Target, the bacterial protein XisI: MDKLERYRDIIEHALREVVRSTESAETYAAANLRDKAVFDRRADSYLIVRQGWDGRKHINNVVVHVEILDGKIWVQEDWLEDGITAALEAAGIPKSDIVLGFYPADVRPHTEYAVA

Starting binder, a nanobody numbered sequentially along its chain: QVQLQESGGGLVQAGGSLRLSCAASGNINSRNPMGWYRQAPGKEREFVASILLGVFTDYADSVKGRFTISRDNAKNTVYLQMNSLKPEDTAVYYCAVGRRSVYGLEEGPAYWGQGTQVTVSS

In silico complex, binder last:
């Protein structure tokens, strides 16, 4: 399997697992919140959107945004308590192929992940 | 799942110094930004300082040059060295911790300490 095809499959599986775990949470069901996966393999853009209502407040937020850019996985948004990177690494993606895109470029060398 | 314990507050004369400490325990590492907010009586809680990865610091304009934030990542402990204290610095100081996916504390901390009182007399 091509490396990028494997990465796409890993990303989609990881994000589906997040959605599945959220759907089983009683708190989310009671609060009229749903996590929704949005995948575009042509653009290599993979999102989870949290959508619903907290009283009169409309909730429509990107919870996770992962992209593949220049052969590496860019984590552009990650509001998960434990983060998405652990799931990606557990599936065999090396830290050197993961970029924390929510950090400014001058911050990234201070992490164990790739700069770009 | 993060617990925060502040210490080091107290009474000090204007021009004096204090050092605050905040020990964090639980699910936290150097990628969680840590910092301090303060709240004076009758005022809203305001940002004071933050640190990320032990090296990237931000300060409120009102404390720049007088306060220094630092962090011991091995202990998950953040420190606020407060020099040249003024009566206007009198407040309850709160330790704060943000999510790993955020550069600083600007989008709001995920966890708060109970606060430690700092009183600066003239």

The site lies largely on two stretches of XisI: an acidic one from Asp78 to Gly83, and one rich in aromatic rings from Leu100 to Tyr113. Nothing here is measured: all structures and effects on binding are a model's predictions. Each variant alters the nanobody and is compared with the running best, initially the starting design. Its substitutions carry forward only if it scores higher.

## Variant 1

Problem: Arg31 (CDR1) and Arg100 (CDR3) hydrogen-bond through their backbones to the target's Tyr103, and Arg99 rests on its Trp79. What happens with phenylalanine in place of Arg31, tyrosine in place of Arg99 and proline in place of Arg100?

Solution: The variant scores below the start. The model cannot place it reliably, so no one substitution can be blamed.

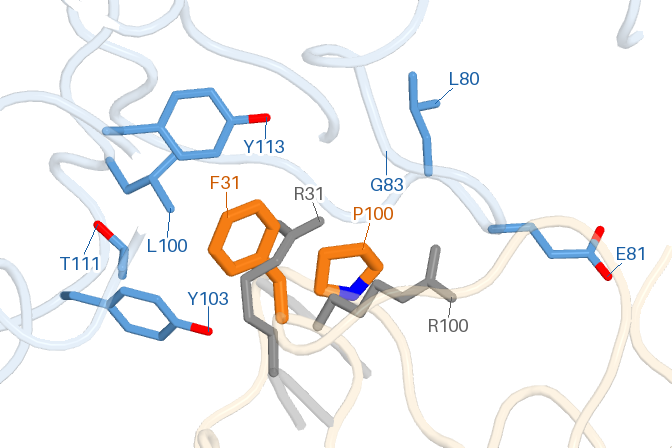
Phe31 and Pro100 near target Glu81, Tyr103 and Tyr113, with old side chains gray, new ones orange and target residues blue. Throughout, dashed lines are the polar contacts of just the one model drawn; only those that persist from model to model count as bonds in the text.

## Variant 2

Problem: Ser101 hydrogen-bonds to the backbone of target Asp78 and touches that residue and Phe102. What about tyrosine in place of Ser101, with asparagine in place of Arg100, a partner of target Tyr103?

Solution: Predicted binding is weaker, and no dependable pose emerges. A large ring may not fit where serine sits.

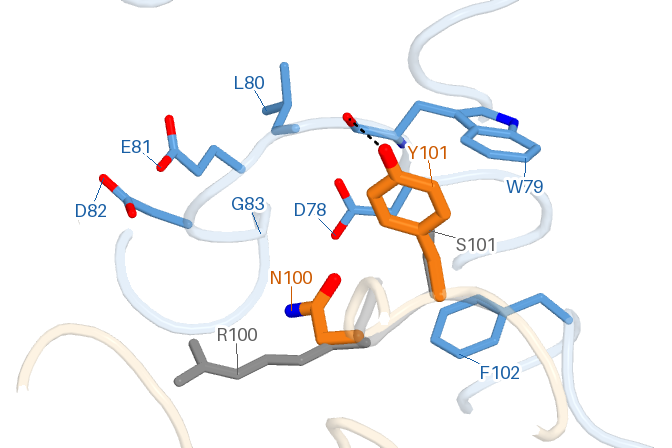
Tyr101 and Asn100 near target Asp78, Asp82 and Phe102.

## Variant 3

Problem: Leu53 (CDR2) lies against target His110. How does tyrosine in place of Leu53 fare, with serine in place of Arg100 and alanine in place of Ser101, which bond to target Tyr103 and Asp78?

Solution: This is a predicted loss. The pose is too uncertain to show why.

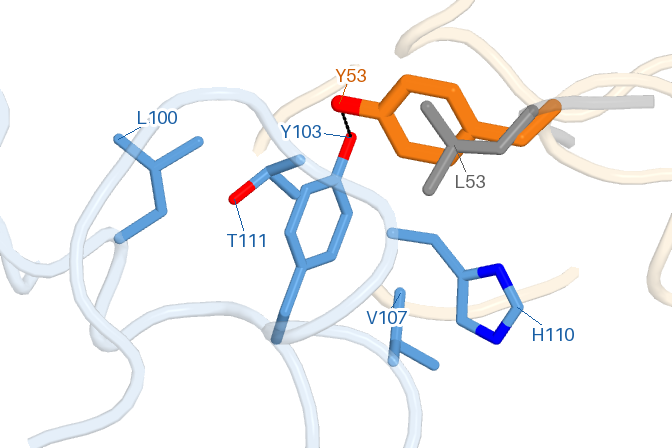
Tyr53 near target Tyr103, His110 and Thr111.

## Variant 4

Problem: Leu52 and Arg100 meet target Tyr103, while Tyr111 hydrogen-bonds to target Glu81. What follows from isoleucine in place of both Leu52 and Arg100, and glutamate in place of Tyr111?

Solution: The variant is less likely to bind, by the model, and has no settled pose. The new glutamate may repel the target's Glu81.

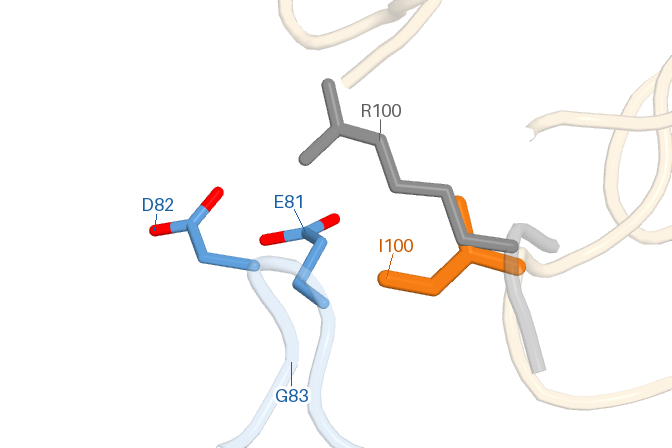
Ile100 near target Glu81, Asp82 and Gly83.

## Variant 5

Problem: Phe56 covers target Val107 and His110, and the nanobody's own Tyr103 also touches that valine. What about aspartate in place of Phe56 and valine in place of Tyr103?

Solution: The pair is predicted to impair binding. No reliable pose results, perhaps because two rings are withdrawn from a nonpolar patch.

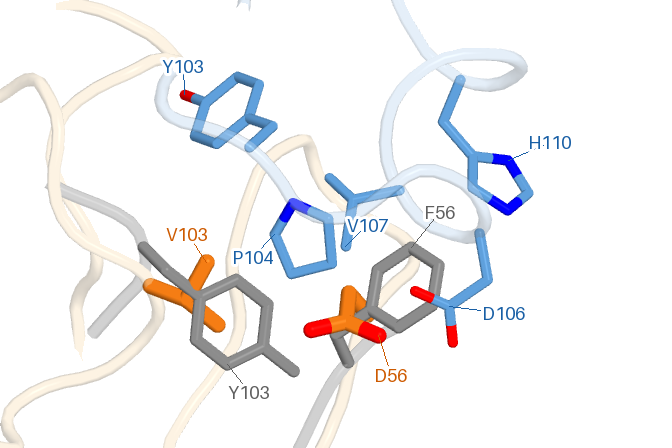
Val103 and Asp56 near target Pro104, Val107 and His110.

## Variant 6

Problem: Arg99 leans on target Trp79, and Ser101 contacts target Asp78 and Phe102. What comes of tyrosine in place of Arg99 and glycine in place of Ser101?

Solution: A large predicted gain makes this the running best. Tyr99 keeps the Trp79 contact, while Gly101 only grazes its neighbours. Arg31 now reaches target Tyr113, and Leu53 trades target His110 for Tyr103 and Thr111. Glycine may let the loop settle differently, and tyrosine may suit the tryptophan ring, but neither is tested alone.

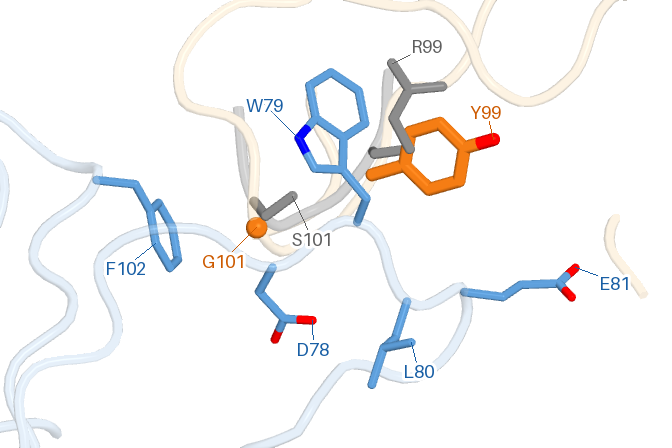
Gly101 and Tyr99 near target Asp78, Trp79 and Phe102.

## Variant 7

Problem: Asn27 hydrogen-bonds to target Asp82, and Leu53 sits on target Tyr103 and Thr111. How do arginine in place of Asn27 and isoleucine in place of Leu53 fare?

Solution: They score below the running best. Arg27 hardly reaches Asp82, despite their opposite charges. Ile53 exchanges Thr111 for His110, and Arg31 loses target Tyr113. Fit probably matters more than charge here.

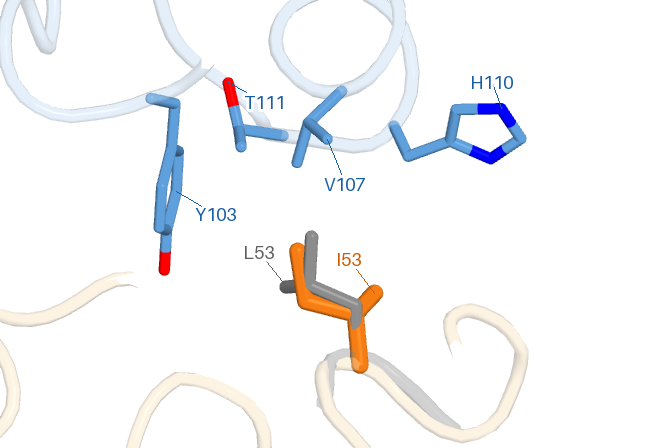
Ile53 near target Tyr103, His110 and Thr111.

## Variant 8

Problem: Asn27 bonds to target Asp82, Arg100 now bonds to that residue's backbone, and Phe56 covers target Val107 and His110. What about tyrosine in place of both Asn27 and Phe56, with histidine in place of Arg100?

Solution: Predicted binding is much weaker, with no trustworthy pose. Disturbing both links to Asp82 may contribute.

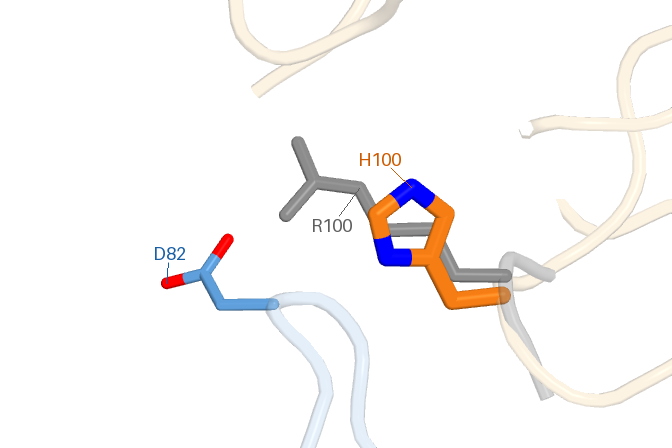
His100 near target Asp82, overlaid on the earlier design's pose.

## Variant 9

Problem: Leu53 touches target Tyr103 and Thr111, and Tyr99 touches target Trp79. What does asparagine in place of each do?

Solution: It brings a large predicted loss and an unresolved pose. Small polar amides are probably poor replacements against aromatic surfaces.

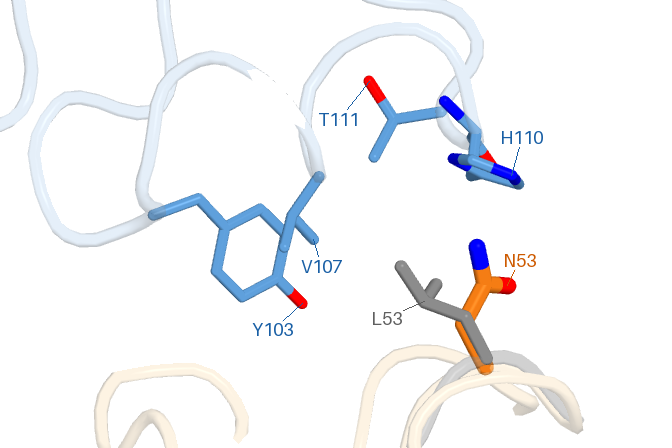
Asn53 near target Tyr103 and Thr111, overlaid on the earlier design's pose.

## Variant 10

Problem: Arg31 touches target Tyr113, Arg100 bonds to the backbone of target Asp82, and Asp58 has no steady partner. What happens with phenylalanine in place of Arg31, glutamate in place of Asp58 and proline in place of Arg100?

Solution: The trio is predicted to improve binding and becomes the running best. Phe31 nestles among target Leu100, Tyr103, Thr111 and Tyr113, a largely nonpolar setting that should suit a ring. Pro100 lies against target Glu81 and Asp82, while Glu58 still makes no steady contact.

This design differs from variant 1 only by Gly101 and Glu58. The glycine may be what lets the loop accommodate the other changes.

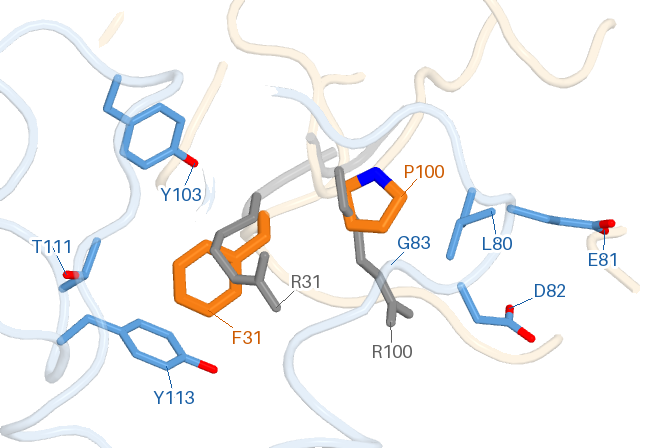
Phe31 and Pro100 near target Glu81, Asp82, Tyr103 and Tyr113.

## Variant 11

Problem: Leu53 contacts target Tyr103 and Thr111, while Gly108 brushes target Trp79. What about isoleucine in place of Leu53 and threonine in place of Gly108?

Solution: The variant scores far below the running best. Ile53 keeps Tyr103 but again loses Thr111, and Thr108 gains no real contact. Isoleucine's shape may fit less well, or threonine may constrain CDR3.

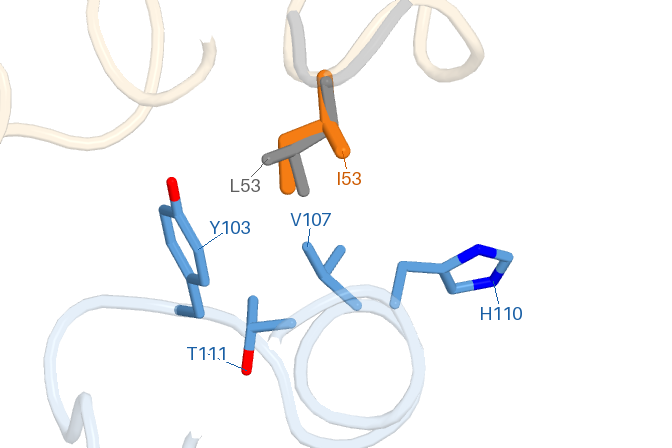
Ile53 near target Tyr103 and Thr111.

## Variant 12

Problem: Pro100 rests on target Glu81 and Asp82, and Gly101 skims target Asp78 and Phe102. How do histidine in place of Pro100 and lysine in place of Gly101 fare?

Solution: Binding is far less likely, by the model, which finds no convincing pose. Although acidic residues are nearby, this turn may lack room for lysine.

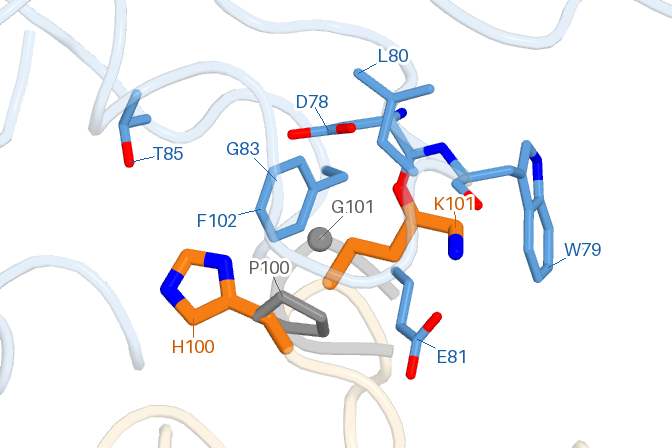
His100 and Lys101 near target Asp78, Glu81 and Phe102.

## Variant 13

Problem: Leu53 meets target Tyr103 and Thr111, while the nanobody's Tyr103 meets target Tyr103, Pro104 and Val107. What follows from arginine in place of Leu53 and glutamine in place of Tyr103?

Solution: Predicted binding is much weaker, and the placement is uncertain. Polar groups probably serve this hydrophobic patch poorly.

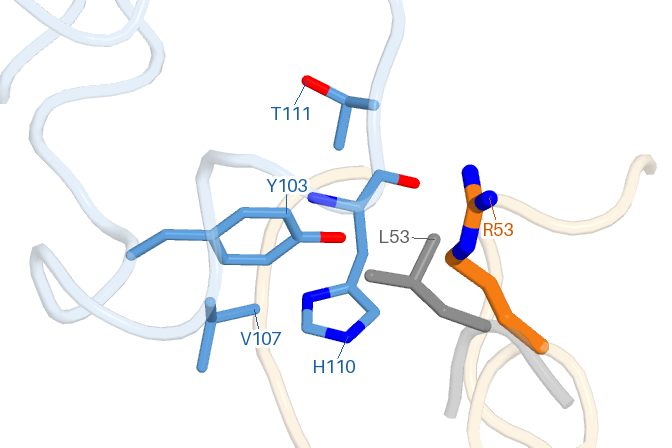
Arg53 near target Tyr103 and Thr111, overlaid on the earlier design's pose.

## Variant 14

Problem: Phe31 touches target Leu100, Tyr103, Thr111 and Tyr113, and Phe56 covers target Val107 and His110. What about lysine in place of Phe31 and valine in place of Phe56?

Solution: The result is a predicted loss. Lys31 retains only Tyr113 and Val56 only Val107, though the nanobody's Val55 picks up His110. The rings seem to fill space that these side chains cannot.

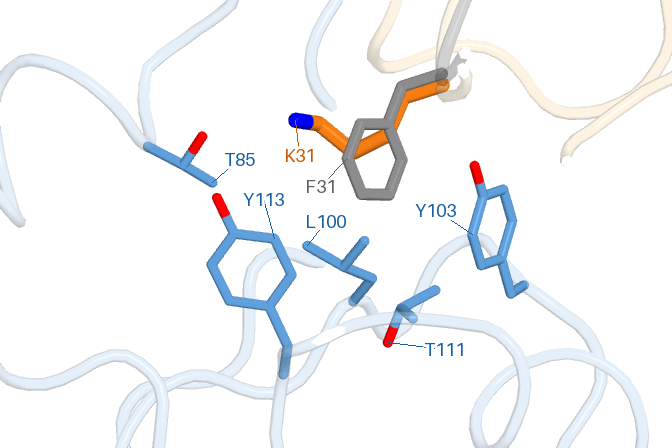
Lys31 near target Leu100, Tyr103 and Tyr113.

## Variant 15

Problem: Gly104, in CDR3, has no steady contact with the target. What does arginine in place of Gly104 do?

Solution: It scores above the running best and is carried forward. Arg104 has no steady partner either, so contacts do not explain the gain. Long-range attraction to the acidic target, or a change in loop shape, is possible.

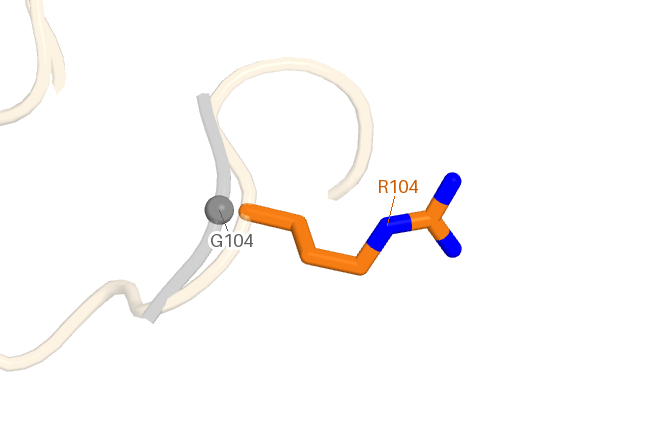
Arg104, with no target residue close enough to be drawn.

## Variant 16

Problem: Leu53 lies on target Tyr103 and Thr111, Gly101 grazes target Asp78 and Phe102, and Glu107 grazes target Trp79. What happens with lysine in place of Leu53, tyrosine in place of Gly101 and asparagine in place of Glu107?

Solution: They are predicted to impair binding severely, leaving no reliable pose. Charge at 53 and bulk at 101 are plausible causes, as both also appear in earlier losses.

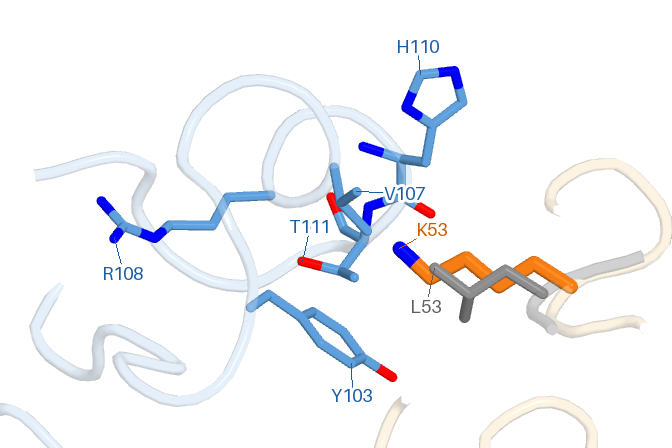
Lys53 near target Tyr103 and Thr111, overlaid on the earlier design's pose.

## Variant 17

Problem: Asn27 hydrogen-bonds to target Asp82, and Pro100 contacts target Glu81 and Asp82. How do serine in place of Asn27 and tyrosine in place of Pro100 fare?

Solution: The predicted loss is large. Ser27 scarcely reaches Asp82, and Tyr99 loses target Leu80. Tyr100 touches target Gly83, Thr85 and Phe102 and hydrogen-bonds to the threonine, while Gly101 gains a backbone bond with target Asp78. These additions apparently cannot offset the lost contacts around Asp82.

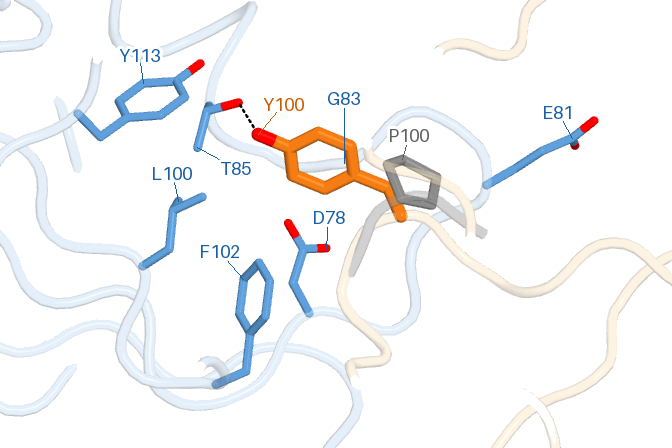
Tyr100 near target Gly83, Thr85 and Phe102.

## What XisI wants from a binder

The best design is variant 15, which carries Phe31, Glu58, Tyr99, Pro100, Gly101 and Arg104. It scores far above the start, and its predicted interface is confident.

Its sequence: QVQLQESGGGLVQAGGSLRLSCAASGNINSFNPMGWYRQAPGKEREFVASILLGVFTEYADSVKGRFTISRDNAKNTVYLQMNSLKPEDTAVYYCAVGYPGVYRLEEGPAYWGQGTQVTVSS

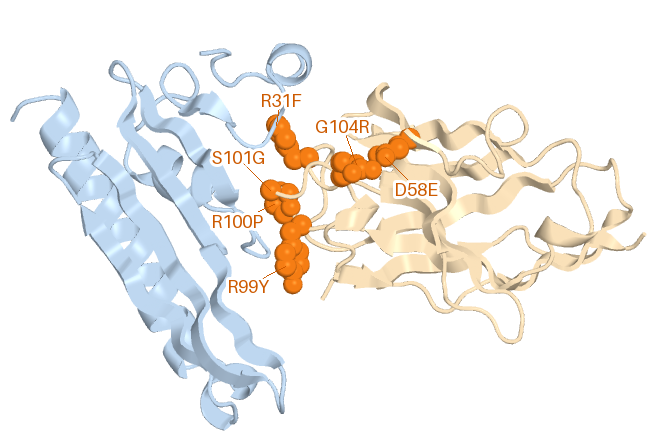
The final complex, with the target pale blue, the binder pale orange and side chains that differ from the start as orange spheres.

On the aromatic stretch, the predictions favor hydrophobic side chains. Phe31 fills the space among target Leu100, Tyr103, Thr111 and Tyr113. Leu52 and Leu53 press on the target's Tyr103, Phe56 covers its Val107 and His110, and the nanobody's Tyr103 meets its Tyr103 and Pro104.

On the acidic stretch, they favor neutral, well-fitted partners. Asn27 hydrogen-bonds to target Asp82 and Tyr111 to target Glu81. Tyr99 lies on target Leu80 and Glu81, Pro100 on Glu81 and Asp82, and Val102 on Trp79. Glycine is favored at 101, and arginine at 104 helps for reasons the contacts do not show.

The predictions argue against replacing Leu53, even with isoleucine, adding bulk at 101, giving up Asn27, or trading the interface rings for small or charged residues. These cautions all rest on substitutions made in groups, so each is an inference.